The starting design is an antibody Fv of 223 residues, modelled in complex with a putative pterin-4-alpha-carbinolamine dehydratase. Every structure and binding effect described here is computed, and nothing has been measured.

The target sequence is: MDFTSKHCVPCEGGIDPYKLTQAQEYLKAVEGWEILEGDTLKLQRKFEFKDFKEAMGFVNKVADLANSEDHHPNINIHSYKKVNITLYTHAIGGLSENDYIMAAKINQLV

The starting design is: VH: QVQLKESGPGLVAPSQSLSITCTVSGFSLTSSVINWVRQPPGKGLEWLGMIYGNGVTAYNSALKSRLSISKDNSKSQVFLKMNSLHTDDTARYYCARAIRKGKAYWGQGTTLTVSS VL: DIQMTQSPASLSASVGETVTITCRASGNIFLSLAWYQQKQGKSPQLLVYYASDLADGVPSRFSGSGSGTQYSLKINSLQPEDFGSYYCQHQTLTSSTFGGGTKLEIK

In silico complex, binder last:
Amino acid sequence: MDFTSKHCVPCEGGIDPYKLTQAQEYLKAVEGWEILEGDTLKLQRKFEFKDFKEAMGFVNKVADLANSEDHHPNINIHSYKKVNITLYTHAIGGLSENDYIMAAKINQLV
Amino acid sequence: QVQLKESGPGLVAPSQSLSITCTVSGFSLTSSVINWVRQPPGKGLEWLGMIYGNGVTAYNSALKSRLSISKDNSKSQVFLKMNSLHTDDTARYYCARAIRKGKAYWGQGTTLTVSS
Amino acid sequence: DIQMTQSPASLSASVGETVTITCRASGNIFLSLAWYQQKQGKSPQLLVYYASDLADGVPSRFSGSGSGTQYSLKINSLQPEDFGSYYCQHQTLTSSTFGGGTKLEIK
């Protein structure tokens, strides 16, 4: 499955989030991402760059992508060259196809 | 009680346009996803399209050029419009609320016959 | 778009028998599959969602299974009320596809 050919839909609710087993199956389509289990299932991938400039360059590309898809991750820059990207769909309280579309497209930015 | 009910013209001539109304009760259209599905006599189910609570739509790619889905949240109504009807469009037309928490709700359907 | 191939198209069975209906997807659908029962003249009724979860009120003689591209609905110990048509459905945020259906008739 190639999620990079799809686009996020502005999801306002009315559907269920993915069940854990389903979310785990979808991980096969997005290399490097893991599921964070908790009250709300989330996707996370950790990135490391050469320096702060390269990390910020990546973050700005993620920002442009997120704006174009209207689906925004949590972005954490720390230790000057490390970036954590965390995805979930707030309106449904969990994971949707949108999160996997973003994860796949973010993978193309590195 | 969640209910959906379709109403339409029943009989329409070929090349004309169809308008079917889905009237809902027991839930808000602003927080729900509504699907349209049809079933020709003696045949299977065919998905036509959907509309989200915020008004975003998606359509069956084979029929997209002829379909339009819209709604009026204040009247609790969802509308299906289809242009350039053929006799093959003869079917029972359903509206249905998307599956949520193990539940799915369908209207009873309304029959459309396309005949000269 | 994902295509769903459902088999068999029709099936004859006796009360008490066990039957299996299958759906094959043209690509991985990641357990995003539902099963519906439709009795003649009635609207479809949800049986299974997430490939294997029973909807409320559905008897335990129904079970769904599968992964990847291959999914099945099993009906153990058929009852008279189980005869009718069955459909699988795959849905994404922007599309939905039904299988062609299976008509289950009494032998």

Residues are numbered sequentially along each chain, without an antibody numbering scheme. Binder residues are labelled VH or VL.

VH lies along a target loop running from Val9 to Asp16. VH Tyr52 rests on target Val9, VH Asn54 on Glu12 and VH Val33 on Gly14, while VH Arg100 and Lys101 engage Asp16. VL covers the neighbouring helical surface, where VL Phe30 sits against target Met1, Glu25 and Tyr26. VL Leu93 reaches target Val9, Glu97 and Asn98, and VL Asp53 forms a salt bridge with target Lys19. This design is the first running best.

If the binder undergoes VL S32N/T92D, its complex with the target is predicted to form more readily. In CDR-L1, Ser32 only grazes target Gln22 and Tyr26, whereas the longer asparagine hydrogen-bonds to both. In CDR-L3, Thr92 makes marginal contact with target Glu97. The aspartate forms a salt bridge with target Lys6, although it also brings a negative charge close to Glu97. VL Phe30 gains contact with target Phe3 as well. The new bonds plausibly outweigh the repulsion, but neither substitution can be credited alone. Both are carried forward.

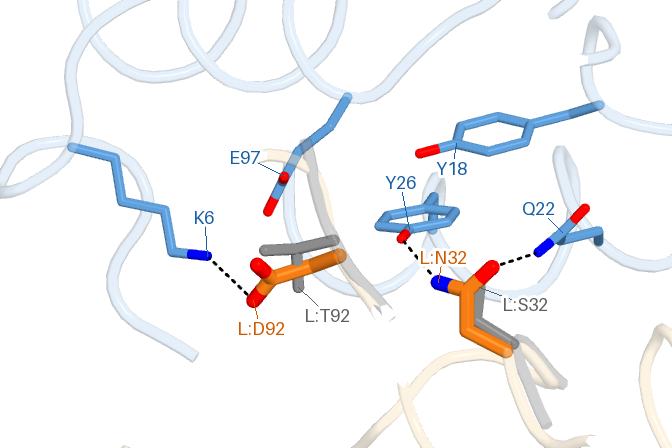
VL S32N/T92D, with old side chains in gray, new ones in orange, and target Lys6, Tyr18, Gln22, Tyr26 and Glu97 in blue. Each close-up shows one of several predicted models, with close polar atoms joined by dashes; only those that persist from model to model count as bonds in the text.

The VL N32I/D92W variant is compared with the running best, and its predicted binding is far worse. Isoleucine lies against target Tyr18 and Tyr26 but cannot make the asparagine's hydrogen bonds. Tryptophan covers target Met1 and Glu97 and gives up the salt bridge to Lys6. The backbone hydrogen bond from VL Phe30 to target Gln22 also disappears. Hydrophobic bulk seems a poor replacement for matched polar partners at this pair of positions, and the variant is dropped.

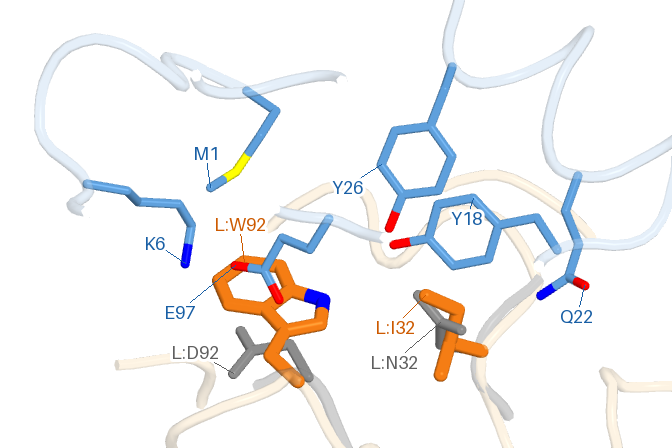
VL N32I/D92W among target Met1, Lys6, Tyr18, Gln22, Tyr26 and Glu97.

The sequence containing VH N54K is predicted to bind the target more tightly. In the running best, this CDR-H2 asparagine touches target Glu12 and makes a backbone hydrogen bond to it. Lysine keeps the contact without that bond, and nearby VH Val56 settles onto target Pro10. A positive side chain beside an acidic residue is a reasonable explanation for the gain. VH Lys54 joins the running best.

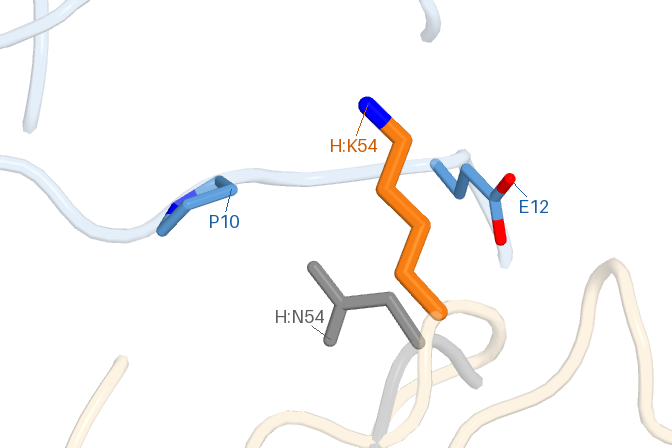
VH N54K beside target Pro10 and Glu12.

For VL L93V, the computed consequence is a large loss in complex formation. Like leucine, valine at this CDR-L3 position contacts target Val9 and Glu97, and it even adds a backbone hydrogen bond to Glu97. The contacts therefore do not explain the result. Valine is shorter and branches nearer the backbone, so it may fill the site less well. The leucine stays.

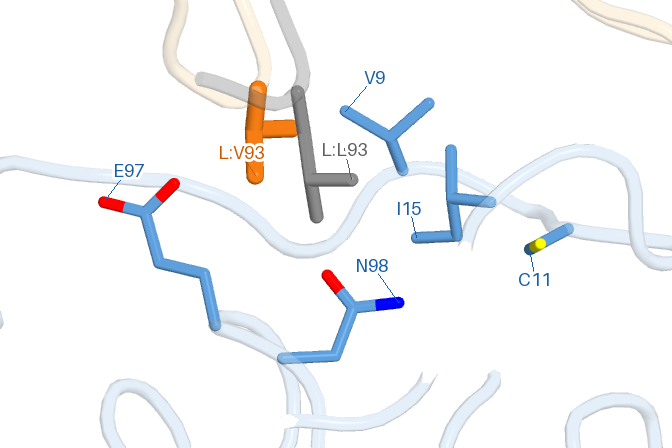
VL L93V with target Val9, Cys11, Ile15, Glu97 and Asn98.

With VL F30L, the complex is expected to form far less readily. The CDR-L1 phenylalanine spreads across target Met1, Phe3, Glu25 and Tyr26. Leucine retains only Met1 and Tyr26, and its backbone hydrogen bond goes to Tyr26 instead of Gln22. VL Leu31 also loses touch with target Glu25. Some contacts appear elsewhere, notably at VL Tyr50, but they evidently do not compensate. This patch seems to need the breadth of the ring as well as its hydrophobicity, and VL Phe30 is kept.

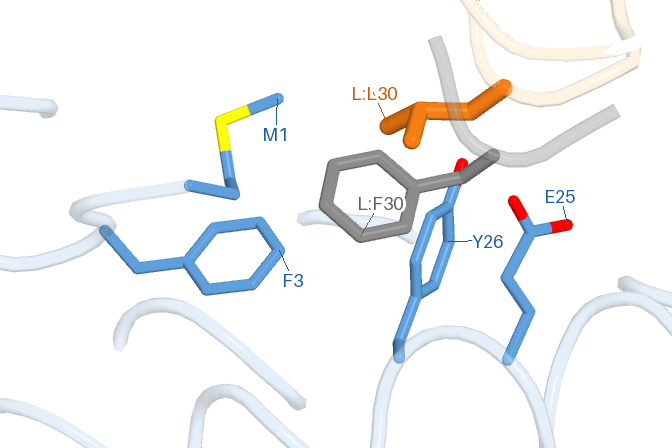
VL F30L against target Met1, Phe3, Glu25 and Tyr26.

Set against the running best, the VH A58F variant has better predicted binding. The small CDR-H2 alanine makes no lasting contact with the target, while phenylalanine reaches target Val9. No other contact changes, so the likely benefit is added nonpolar packing around a valine that the binder already touches from both chains. VH Phe58 is carried forward.

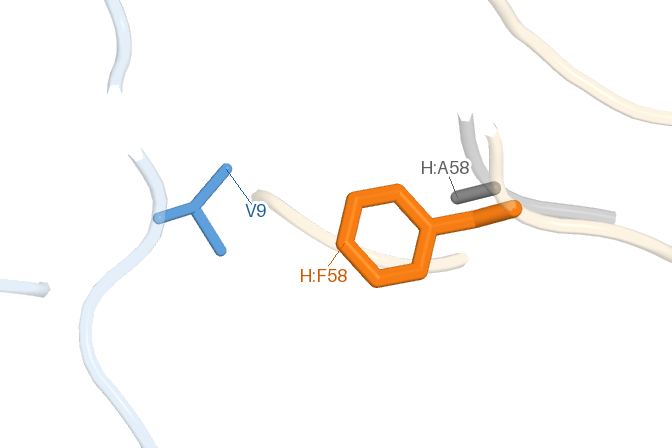
VH A58F next to target Val9.

The sequence containing VL L31H/Y50W binds much more loosely in the prediction. VL Leu31 rests on target Gln22 and Glu25, and histidine keeps only Glu25. In CDR-L2, Tyr50 by now lies against target Asp16 and hydrogen-bonds to it, whereas tryptophan contacts Tyr18 and Gln22. The neighbours suffer too: VL Phe30 and Asn32 both lose their hydrogen bonds to target Gln22, and VL Phe30 leaves target Phe3. Disruption around Gln22 is a plausible cause, though either substitution could be responsible. Neither is kept.

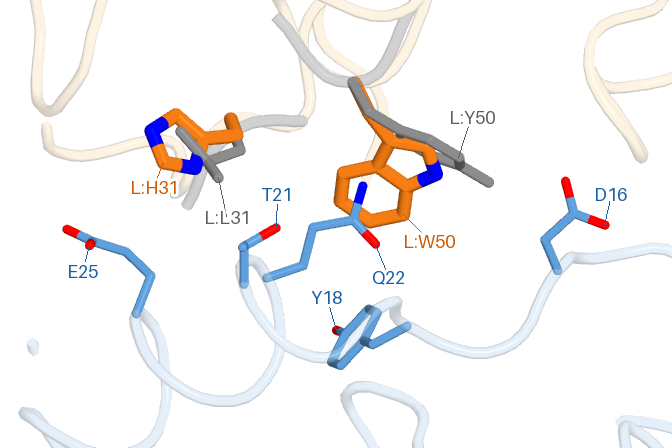
VL L31H/Y50W with target Asp16, Tyr18, Thr21, Gln22 and Glu25.

The modelled effect of VL Y50F/L93Y on complex formation is a loss. Without the hydroxyl, VL Phe50 has no hydrogen bond to target Asp16, although it touches Asp16, Lys19 and Gln22. VL Tyr93 keeps target Glu97 but trades Val9 for Cys11, Ile15 and Ser96. Meanwhile, the salt bridge between VL Asp92 and target Lys6 breaks, and CDR-L1 loses contacts with target Phe3 and Glu25. The larger residue in CDR-L3 may displace its neighbours, but the two effects cannot be separated. The running best is unchanged.

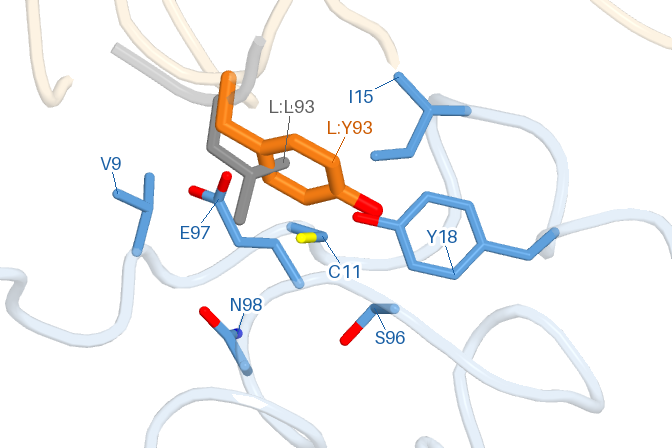
VL L93Y among target Val9, Cys11, Ile15, Ser96 and Glu97.

If the binder takes on VH K101N, the complex is predicted to form about as readily as before. This CDR-H3 residue hydrogen-bonds to target Asp16 through its backbone, which asparagine can do just as lysine does. The side-chain charge appears to contribute little. With no clear gain, the lysine remains.

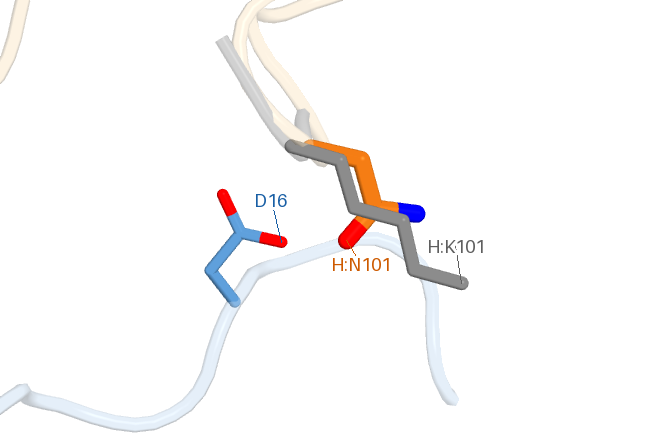
VH K101N beside target Asp16.

The VL L93N variant is judged worse than the running best in computed binding. Asparagine preserves the contacts with target Val9 and Glu97, adds a backbone hydrogen bond to Glu97, and bonds through its side chain to Glu97 and Asn98. Elsewhere, VH Val33 loses contact with target Gly14. A polar group must shed water to enter an interface, and the new bonds may not repay that cost or replace the fit of leucine. The substitution is set aside.

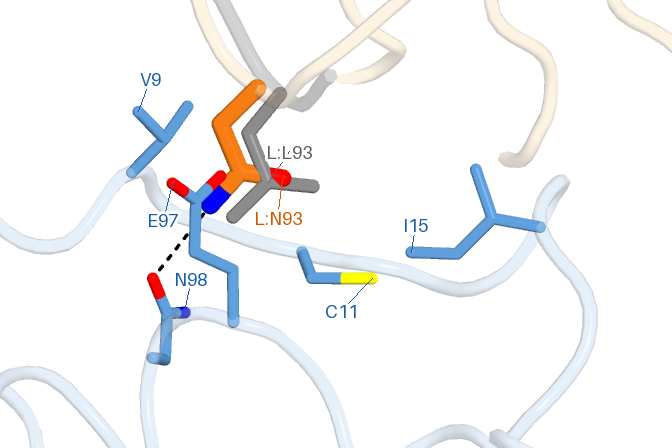
VL L93N with target Val9, Cys11, Ile15, Glu97 and Asn98.

The sequence containing VL Y50T is expected to bind more tightly. Threonine gives up the tyrosine's hydrogen bond and packing with target Asp16 and sits against Gln22 instead. That contact alone is an incomplete explanation, since tryptophan and phenylalanine also reach Gln22 in the paired variants. A compact side chain may fit here without disturbing its neighbours. VL Thr50 enters the running best.

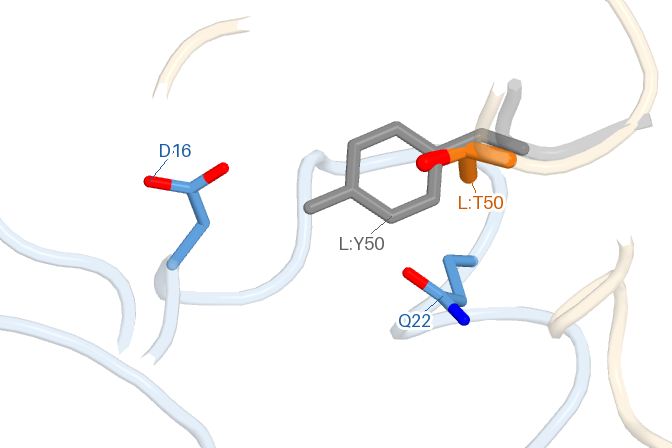
VL Y50T with target Asp16 and Gln22.

For VH R100K, the prediction shows no real difference in complex formation. The CDR-H3 arginine hydrogen-bonds to the backbone of target Gly13 and leans on Gly14. Lysine keeps the bond and loses the packing, while VH Ser31 gains a hydrogen bond from its own backbone to that of target Gly14. Either long, positive side chain seems adequate, and the arginine is retained.

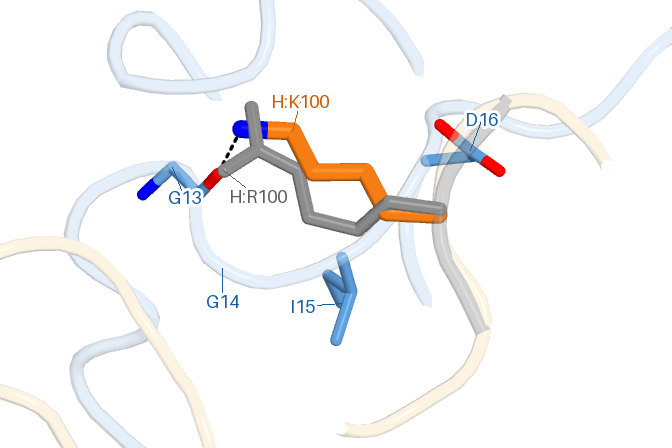
VH R100K along target Gly13, Gly14, Ile15 and Asp16.

When VH K101N is made again, now alongside VL Thr50, the modelled complex forms about as readily as that of the running best. The backbone hydrogen bond to target Asp16 again survives, supporting the view that the main chain does the work here. The substitution is not adopted.

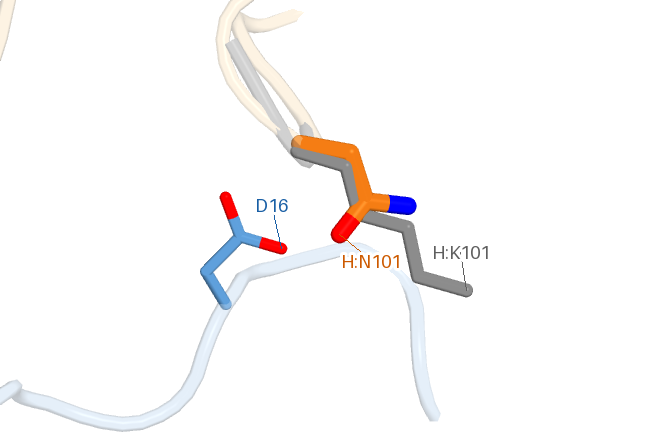
VH K101N and target Asp16.

The VH S32E variant is roughly equivalent to the running best in predicted binding. Serine and glutamate at this CDR-H1 position both just brush target Gly14. The added charge finds no partner, which probably explains why it matters so little. The serine stays.

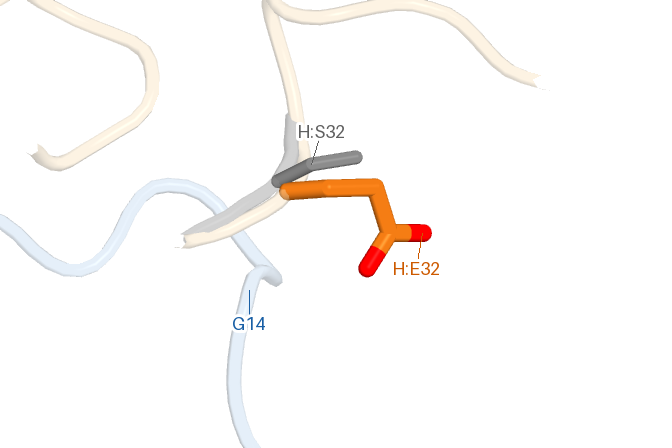
VH S32E near target Gly14.

The sequence containing VL F30S is predicted to bind far more loosely. In the running best, the ring contacts target Met1, Phe3, Glu25, Tyr26 and Ala29. Serine keeps the backbone hydrogen bond to Gln22 but packs only against Tyr26. VL Leu31, VH Tyr52 and VH Arg100 each lose an interaction as well. Together with the leucine variant, this points to broad aromatic packing as the main contribution of the position. The phenylalanine is retained.

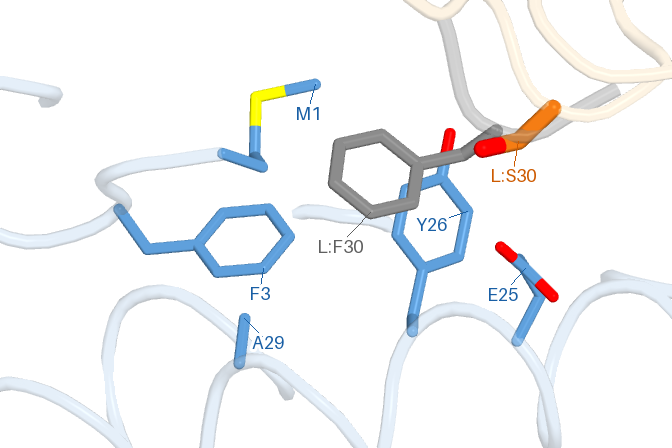
VL F30S against target Met1, Phe3, Glu25, Tyr26 and Ala29.

The overall best design carries VH N54K/A58F and VL S32N/Y50T/T92D. Its predicted binding is far better than that of the starting design, and its interface is modelled with confidence. In this model, VH Lys54 forms a salt bridge with target Glu12.

The final sequence is: VH: QVQLKESGPGLVAPSQSLSITCTVSGFSLTSSVINWVRQPPGKGLEWLGMIYGKGVTFYNSALKSRLSISKDNSKSQVFLKMNSLHTDDTARYYCARAIRKGKAYWGQGTTLTVSS VL: DIQMTQSPASLSASVGETVTITCRASGNIFLNLAWYQQKQGKSPQLLVYTASDLADGVPSRFSGSGSGTQYSLKINSLQPEDFGSYYCQHQDLTSSTFGGGTKLEIK

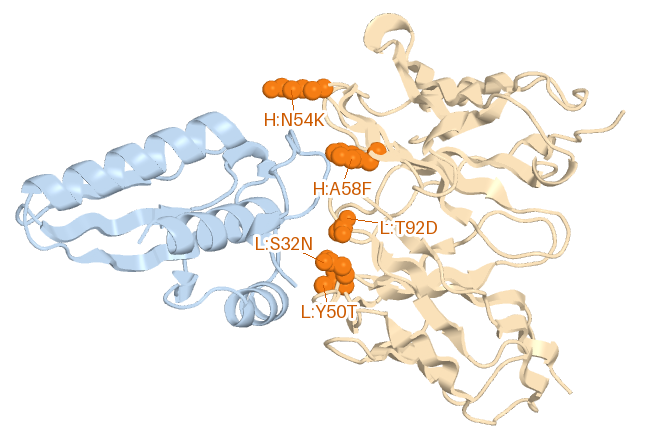
The whole final complex, with the target in pale blue, the binder in pale orange and the side chains that differ from the start as orange spheres.

On the helical surface of this target, the predictions favor a broad aromatic side chain at VL 30, covering the patch around target Met1, Phe3 and Tyr26. They also favor leucine at VL 93, against target Val9 and Glu97. Around these anchors they prefer the polar pair VL Asn32 and Asp92, which together engage target Gln22, Tyr26 and Lys6, and a compact threonine at VL 50. Along the target loop, they favor a positive residue at VH 54 beside Glu12 and a phenylalanine at VH 58 that reaches Val9. VH 32, 100 and 101 tolerate the substitutions tried without benefiting from them.

The predictions argue against shrinking VL Phe30, replacing VL Leu93 with a shorter or polar residue, exchanging the polar pair for hydrophobic bulk, or combining substitutions that break the hydrogen bonds to target Gln22. An extra hydrogen bond does not guarantee better predicted binding here, and the favored substitutions suit the local charge and shape while leaving the anchors in place.